A site made of both helices and loops asks two things of an antibody. On this arginine transporter from Alphaproteobacteria, nonpolar side chains offer surface to bury, but they lie among charged residues and backbone groups that need new partners once water is displaced. A binder must cover the first kind of surface while satisfying the second.

Target sequence: MKTFAFAAALAVFSVPVIEAHAGPIESACLRSDRPGASRGLCGCIQNAADLTLTRGDQKQAARFFRDPHEAQEVRQSDRRRDAAFWERYRRFGATAEAFCS

Starting antibody Fv: VH: QVQLVQSGAEVKKPGASVKVSCKASGYLTALITIHWVRQAPGQGLEWMGYISMSNGETKYHQNFKDRVTMTRDTSISTAYMELSRLRSDDTAVYYCARRDGFGGGSGGFDYWGQGTTVTVSS VL: DIVMSQSPSSLSASVGDRVTITCKSSQSLLYSRNGYYRLAWYQQKPGKSPKLLIYYAKFLQSGVPDRFSGSGSGTDFTLTISSLQPEDFATYYCQQFYSGTTFGQGTKLEIK

Predicted structure:
Amino acid sequence: MKTFAFAAALAVFSVPVIEAHAGPIESACLRSDRPGASRGLCGCIQNAADLTLTRGDQKQAARFFRDPHEAQEVRQSDRRRDAAFWERYRRFGATAEAFCS
Amino acid sequence: QVQLVQSGAEVKKPGASVKVSCKASGYLTALITIHWVRQAPGQGLEWMGYISMSNGETKYHQNFKDRVTMTRDTSISTAYMELSRLRSDDTAVYYCARRDGFGGGSGGFDYWGQGTTVTVSS
Amino acid sequence: DIVMSQSPSSLSASVGDRVTITCKSSQSLLYSRNGYYRLAWYQQKPGKSPKLLIYYAKFLQSGVPDRFSGSGSGTDFTLTISSLQPEDFATYYCQQFYSGTTFGQGTKLEIK
């Protein structure tokens, strides 16, 4: 009667360490020229963006953190698409204000 | 519309302290920095420091760091600047100004309070 | 502190004149991440709060007349008023916001 020895190889299941990818708002916020930018604040602002902005909106909003003058152009634009985006951006700002203050 | 409203004029004796308030209203009042700038009669603008309305971080100019305290009350969107051990040469108009800390700010001080006159006299 | 030196300290000019005011910083104000100079220009009238005119050295603040312009790079910056109007007689300040902030000493523009 041959006993099968189960060699339990301790397979170290290396769960792939998927490095958390900082969202586009968090990355742009950390690289911004604003005083007080920090991982805590910028991460919190990213959470607000995830709740209020689409992925496409977040890409556009991230440009405002890198290049603040572009935001002034969008705010002052007469284009209907820009006006609609600006309304969503204001709601994002209000949500970030509520969460991150 | 963005607005900064400061507390009223103060008359103090040397050695006293003064606490000036700055209430922010309008868009994004919690994600800004509030800077304090004073102007003695006939003189230029002198930056004193800032406070972050989001996390309370402060930076003071070296000339004031031993005498100034900046605080905030987020529930009423108000920043405070307290200057202690007042001297006659602290007589000035004290302004608060905001820098938009949320993406798309102008990078400068786009909104200013009306100023608070502080007079220090014996 | 970054030292901000304005010149002239005062000048007299007539309505319609072209006016230039200069500002020099003790070090470069270039923010390498976005290529903008961290310099602003303000106008202040007696008894009033300062008003932002120019940000990032060259961009016109909303509501500011286009006779105002900013230029310069590195450490050398200029505010230009292309055709002076009666309401432009004021004191003008440059400001760096690269490291903390400092103002120039001001330039008083008076009517001739």
């Amino acid at each position: 009667m041959k006993t099968f020895a189960f060699a339990a190889a301790l397979a170290v299941f290396s769960v792939p360490v998927i490095e958390a990818h900082a969202g586009p708002i968090e990355s742009a916020c950390l690289r911004s020229d604003r005083p007080g930018a920090s991982r805590g604040l910028c991460g919190c602002i990213q959470n607000a963006a995830d709740l209020t902005l689409t992925r496409g909106d977040q890409k556009q909003a991230a440009r405002f953190f890198r290049d603040p003058h572009e935001a002034q152009e969008v705010r002052q634009s007469d284009r209907r698409r820009d006006a609609a985006f600006w309304e969503r951006y204001r709601r994002f700002g209000a949500t970030a204000e509520a969460f991150c203050s | 519309q963005v607005q900064l409203v400061q507390s009223g004029a103060e008359v103090k004796k040397p050695g006293a302290s003064v606490k000036v308030s700055c209430k922010a209203s309008g868009y994004l009042t919690a994600l800004i920095t509030i800077h304090w700038v004073r102007q003695a009669p006939g003189q230029g603008l002198e930056w004193m420091g800032y406070i972050s309305m989001s996390n309370g971080e402060t930076k003071y100019h070296q000339n004031f760091k031993d005498r100034v305290t900046m605080t905030r009350d987020t529930s009423i969107s108000t920043a405070y600047m307290e200057l202690s051990r007042l001297r006659s040469d602290d007589t000035a108009v004290y302004y608060c100004a905001r820098r938009d800390g949320f993406g798309g700010g102008s990078g400068g001080f786009d909104y200013w309070g009306q100023g608070t006159t502080v007079t220090v006299s014996s | 502190d970054i030292v901000m030196s304005q010149s002239p300290s005062s000048l007299s000019a007539s309505v319609g004149d072209r006016v230039t005011i200069t500002c020099k910083s003790s070090q470069s104000l270039l923010y390498s991440r976005n290529g903008y100079y961290r310099l602003a220009w303000y106008q202040q009238k007696p008894g009033k709060s300062p008003k932002l005119l120019i940000y990032y050295a060259k961009f016109l603040q909303s509501g500011v007349p286009d006779r105002f312009s900013g230029s310069g790079s590195g450490t050398d910056f200029t505010l230009t008023i292309s055709s002076l109007q009666p309401e432009d007689f004021a004191t003008y300040y440059c400001q760096q916001f690269y490291s903390g902030t400092t103002f120039g000493q001001g330039t008083k523009l008076e009517i001739k």

All structures here are computed, and every verdict on binding comes from a predicted interface rather than a measurement. Numbering is sequential along each chain and follows no antibody convention. Each mutant is built on and compared with the template, the best design so far.

The first mutant is heavy-chain F102→Y, in CDR-H3, where the phenylalanine nestles among target I45, F65, Y89, F92, G93 and A96. The variant shows poorer predicted binding and is set aside. Its placement is uncertain, but a hydroxyl is plausibly costly to bury in so nonpolar a patch.

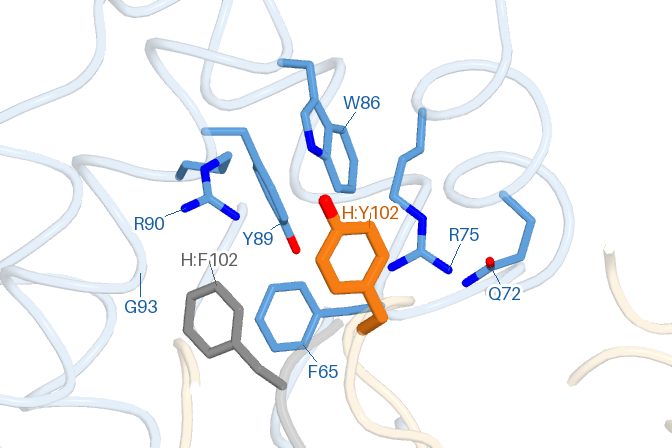
Heavy-chain F102→Y laid onto the template's pose near target F65, Y89 and G93, with the old side chain gray, the new one orange and target residues blue. The close-ups each come from a single predicted structure, whose polar contacts are dashed; some don't hold up in repeat predictions, and the text doesn't count them.

Light-chain Y36→M replaces a CDR-L1 tyrosine that hydrogen-bonds to target D67 and rests against D67 and H69. The computed effect on binding is neutral, and the template stands. Methionine only grazes target D67, which suggests that the tyrosine's contacts bring little net benefit.

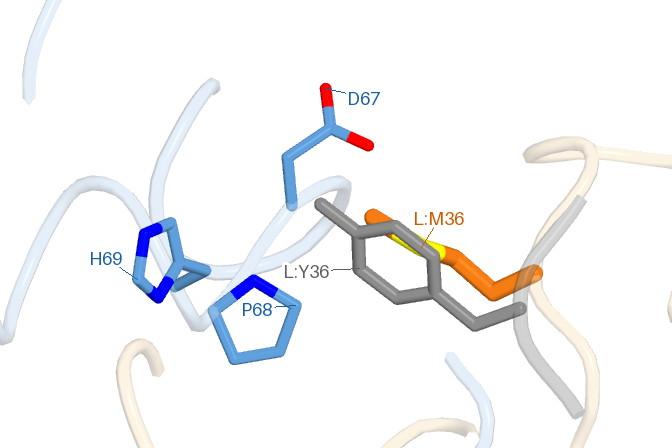
Light-chain Y36→M beside target D67, P68 and H69.

Heavy-chain G103→V alters a CDR-H3 glycine whose backbone hydrogen-bonds to target Y89. Binding is tentatively predicted to be reduced, so glycine stays. No reliable pose emerges, though a branched side chain may crowd the site or disfavor the bend that glycine allows.

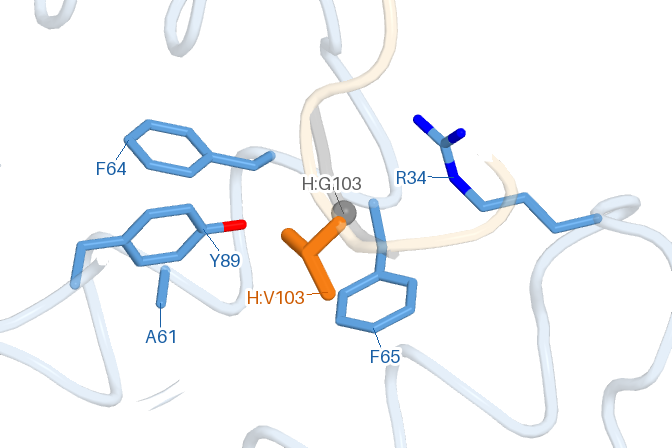
Heavy-chain G103→V with target F64, F65 and Y89.

Light-chain Y31→L removes a CDR-L1 ring that lies against target D33 and hydrogen-bonds to the backbone of target R31. With this substitution the complex is expected to form about as readily, and the template is kept. Leucine loses the hydrogen bond and only brushes target D33. Water may compensate for the missing partner.

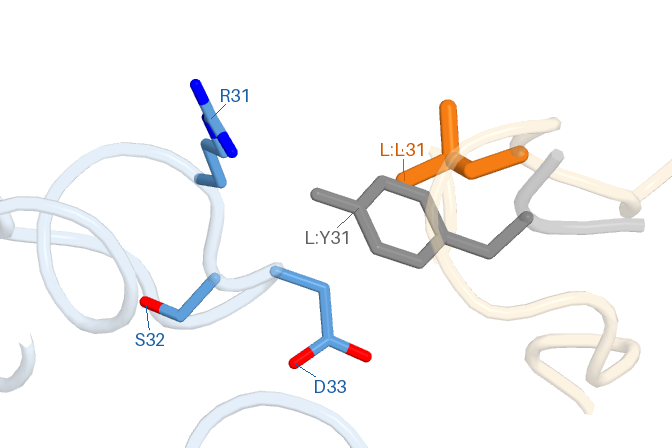
Light-chain Y31→L beside target R31, S32 and D33.

Heavy-chain G101→K adds a long, charged side chain to CDR-H3, where glycine scarcely reaches target R34. The mutant shows poorer modelled binding and is dropped. Its geometry is unresolved, so repulsion between the lysine and that arginine is only a possible cause.

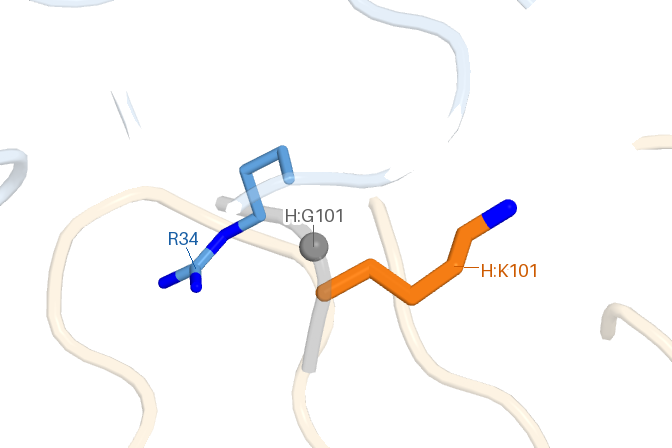
Heavy-chain G101→K near target R34.

Heavy-chain A30→R lengthens a CDR-H1 residue that meets target E97 through packing and a backbone hydrogen bond. Judged against the template, the predicted effect is an improvement, and this mutant becomes the template. Arginine keeps both contacts and reaches target S101. Heavy-chain L31 gains its own backbone bond to target E97, while heavy-chain L28 leaves target G93. The benefit probably comes from wider contact and better backbone pairing, since no salt bridge to the glutamate appears.

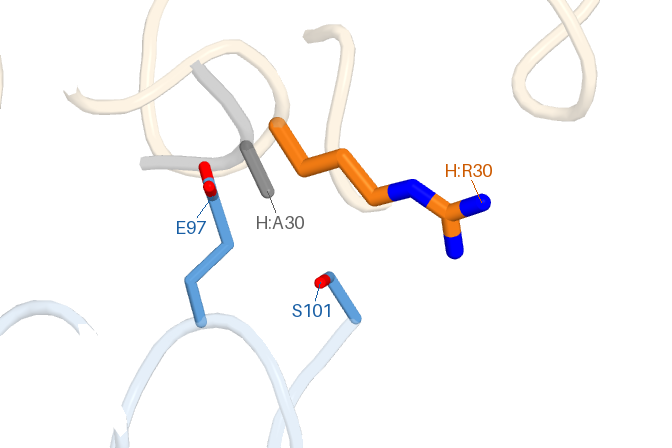
Heavy-chain A30→R with target E97 and S101.

Heavy-chain L28→T + G103→M changes two loops at once. The CDR-H1 leucine leans on target E97, and the CDR-H3 glycine bonds through its backbone to target Y89. Predicted binding is greatly reduced, and neither substitution is kept. No dependable pose is available, and the loss cannot be assigned to either one alone.

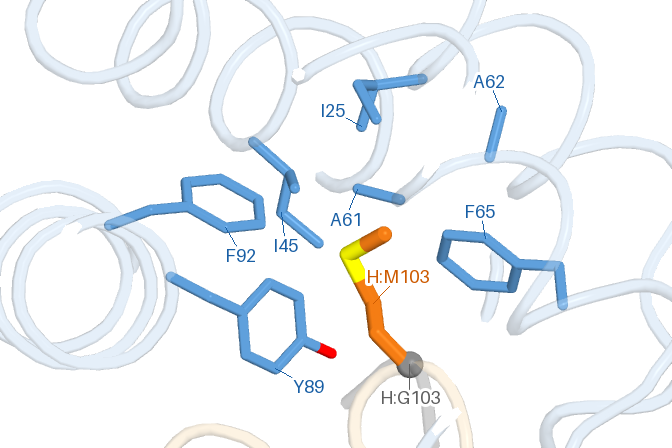
Heavy-chain G103→M, from the double mutant, with target I45, F65, Y89 and F92.

Heavy-chain L28→N exchanges the same leucine, lying against target E97, for an amide of similar size. The complex is expected to form far less readily, so leucine remains. The mutant cannot be placed with confidence, but nonpolar bulk here may seat CDR-H1 on the helix or hold the loop in shape.

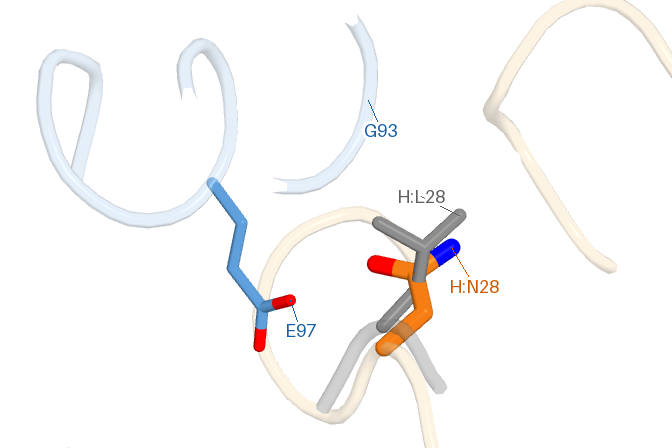
Heavy-chain L28→N near target G93 and E97.

Light-chain R33→F replaces a CDR-L1 arginine that lies along target R31 and hydrogen-bonds to the backbone of target L30. The variant shows essentially unchanged predicted binding and is not adopted. Its ring contacts target R31, S32 and R66, while light-chain Y31 and N34 gain bonds to the target backbone. These gains may simply offset what arginine provides.

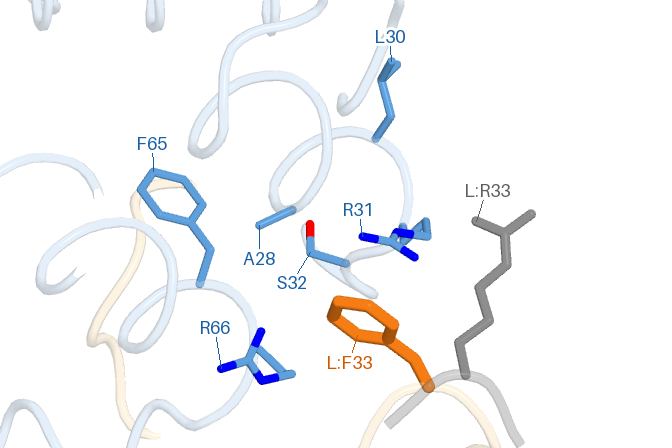
Light-chain R33→F with target L30, R31, S32 and R66.

Light-chain Y56→L alters a CDR-L2 tyrosine that hydrogen-bonds to target D33 and touches both D33 and P68. The modelled effect is neutral, leaving the template in place. Leucine merely skims target P68 and H69. Adjustments elsewhere may compensate, including a bond from heavy-chain E57 to the backbone of target G36.

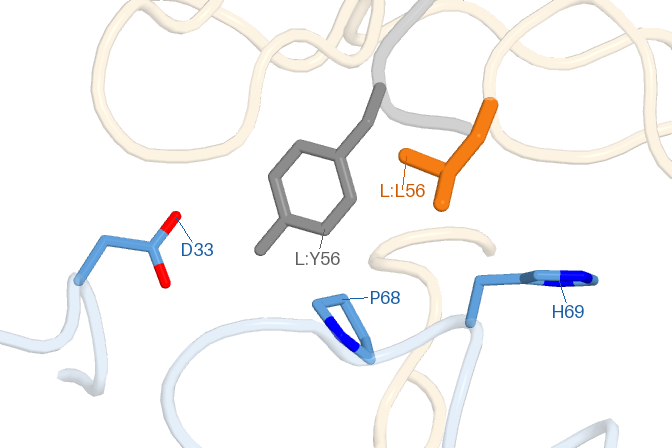
Light-chain Y56→L near target D33, P68 and H69.

Light-chain Y55→Q changes a framework residue resting on target H69. Binding appears unchanged in the prediction, and tyrosine is retained. The pose shifts, leaving glutamine in faint contact with target Q72. Among other exchanges, the salt bridge from heavy-chain R99 to target D33 gives way to one from heavy-chain D100 to target R75, apparently an even trade.

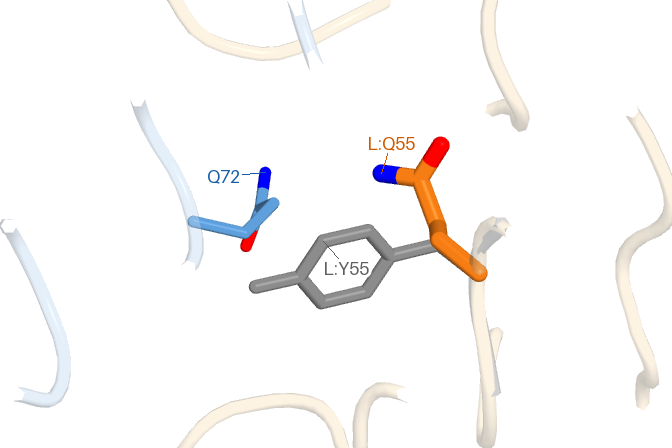
Light-chain Y55→Q near target Q72, with the template laid onto the mutant's pose.

Heavy-chain Y27→F takes the hydroxyl from a CDR-H1 ring in glancing contact with target Y89, R90 and G93. The complex is expected to form less readily, and the template stands. Phenylalanine settles against target G93, and light-chain R33 loses its bond to the backbone of target L30. These small changes do not clearly explain the decline.

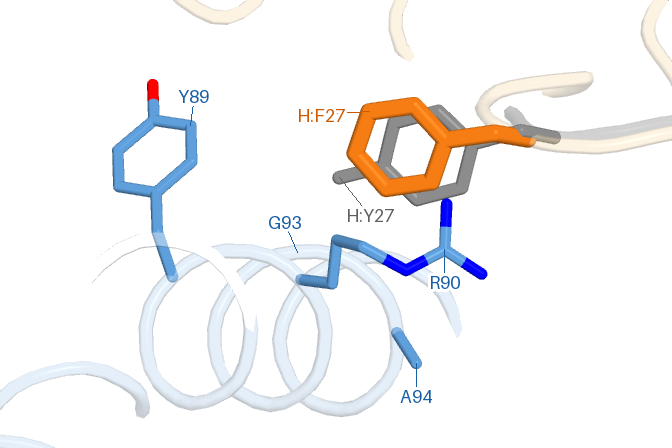
Heavy-chain Y27→F beside target Y89, R90 and G93.

Heavy-chain G101→W puts an indole at the CDR-H3 glycine that just reaches target R34. This mutant shows far better predicted binding and becomes the template. Tryptophan packs against target R34, A37, L41 and I45, bonds through its backbone to R34, and hydrogen-bonds to the backbone of target P35. The light chain also gains contacts, although the heavy chain loses some, including the salt bridge from its R99 to target D33. Since lysine fares poorly here, the likely advantage is a broad, uncharged ring that buries nonpolar surface and also donates a hydrogen bond.

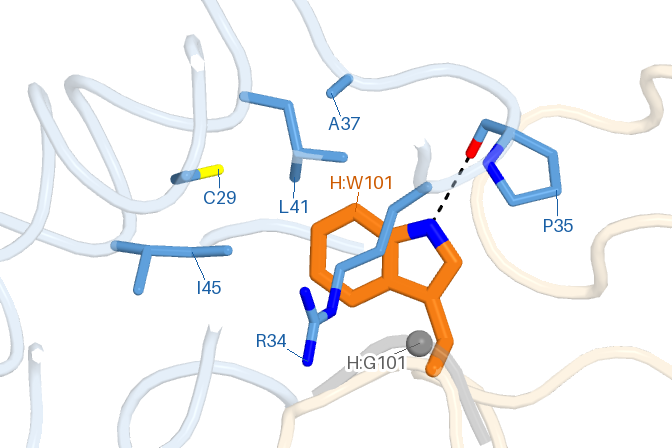
Heavy-chain G101→W with target R34, P35, A37, L41 and I45.

Heavy-chain L28→D places a carboxylate where the CDR-H1 leucine meets target E97. The computed effect is a large reduction in binding, and the substitution is discarded. There is no trustworthy pose to inspect. Charge repulsion may contribute, but neutral asparagine is also very costly, so loss of the nonpolar side chain is the likelier shared cause.

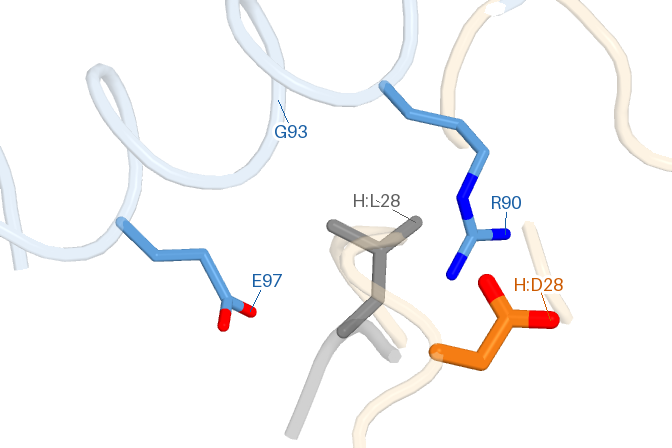
Heavy-chain L28→D laid onto the template's pose near target R90, G93 and E97.

Heavy-chain S52→V + light-chain R33→Y alters both chains. The CDR-H2 serine grazes target P35, while the CDR-L1 arginine rests on target R31 and bonds to its backbone, bringing like charges close. Predicted binding improves, and both substitutions are kept. Valine fits against target P35. Tyrosine covers target R31, S32 and R66 and bonds through its backbone to R66, while light-chain Y31 gains hydrogen bonds to target D33. Better proline packing and relief of repulsion are both plausible, but neither substitution is tested alone, and phenylalanine removes the same charge from an earlier template without benefit.

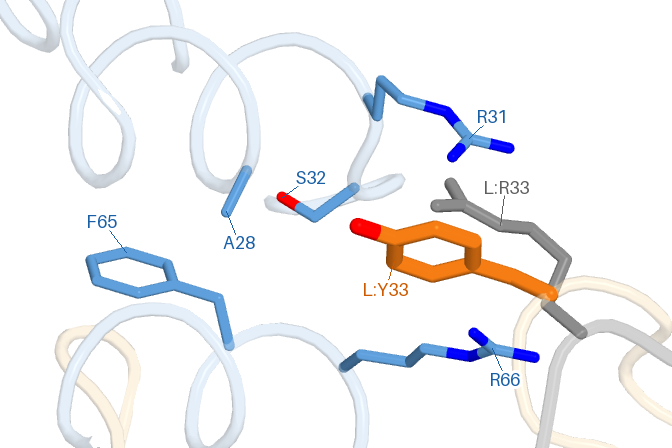
Light-chain R33→Y, from the double mutant, with target R31, S32 and R66.

This mutant is the best of the series. It carries heavy-chain A30→R + S52→V + G101→W and light-chain R33→Y, has a confidently modelled interface, and is predicted to bind far better than the starting antibody.

Final antibody Fv: VH: QVQLVQSGAEVKKPGASVKVSCKASGYLTRLITIHWVRQAPGQGLEWMGYIVMSNGETKYHQNFKDRVTMTRDTSISTAYMELSRLRSDDTAVYYCARRDWFGGGSGGFDYWGQGTTVTVSS VL: DIVMSQSPSSLSASVGDRVTITCKSSQSLLYSYNGYYRLAWYQQKPGKSPKLLIYYAKFLQSGVPDRFSGSGSGTDFTLTISSLQPEDFATYYCQQFYSGTTFGQGTKLEIK

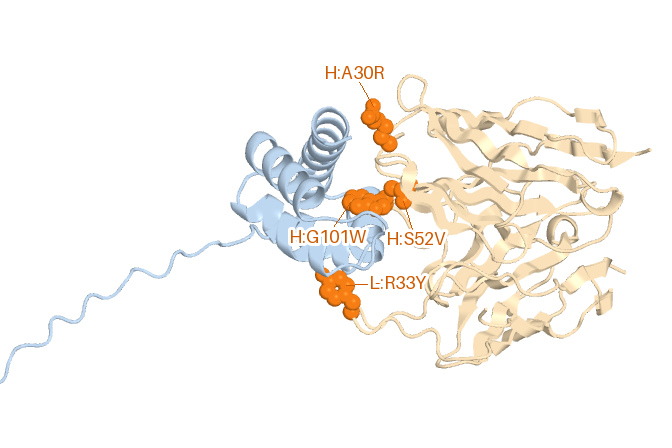
The whole final complex, with the target pale blue, the antibody pale orange and side chains that differ from the start as orange spheres.

The predictions favor an interface carried by two heavy-chain loops. In CDR-H3 they favor tryptophan at 101, spanning the target's R34–A37 loop and helical L41 and I45, then phenylalanine at 102 against target Y89, F92, G93 and A96, and glycine at 103. In CDR-H1 they favor tyrosine at 27, nonpolar leucine at 28 and arginine at 30 reaching target S101, with the backbone of heavy-chain residues 29 to 31 bonded to target E97. Valine at heavy-chain 52 and tyrosine at light-chain 33 are supported as a pair.

The light-chain tyrosines at 31, 36, 55 and 56 each tolerate the one replacement tried, so a visible contact need not be an essential one. What the predictions disfavor lies in the heavy chain: a small polar or acidic residue at 28, lysine at 101, added bulk at 103, a hydroxyl added at 102 or a hydroxyl removed at 27.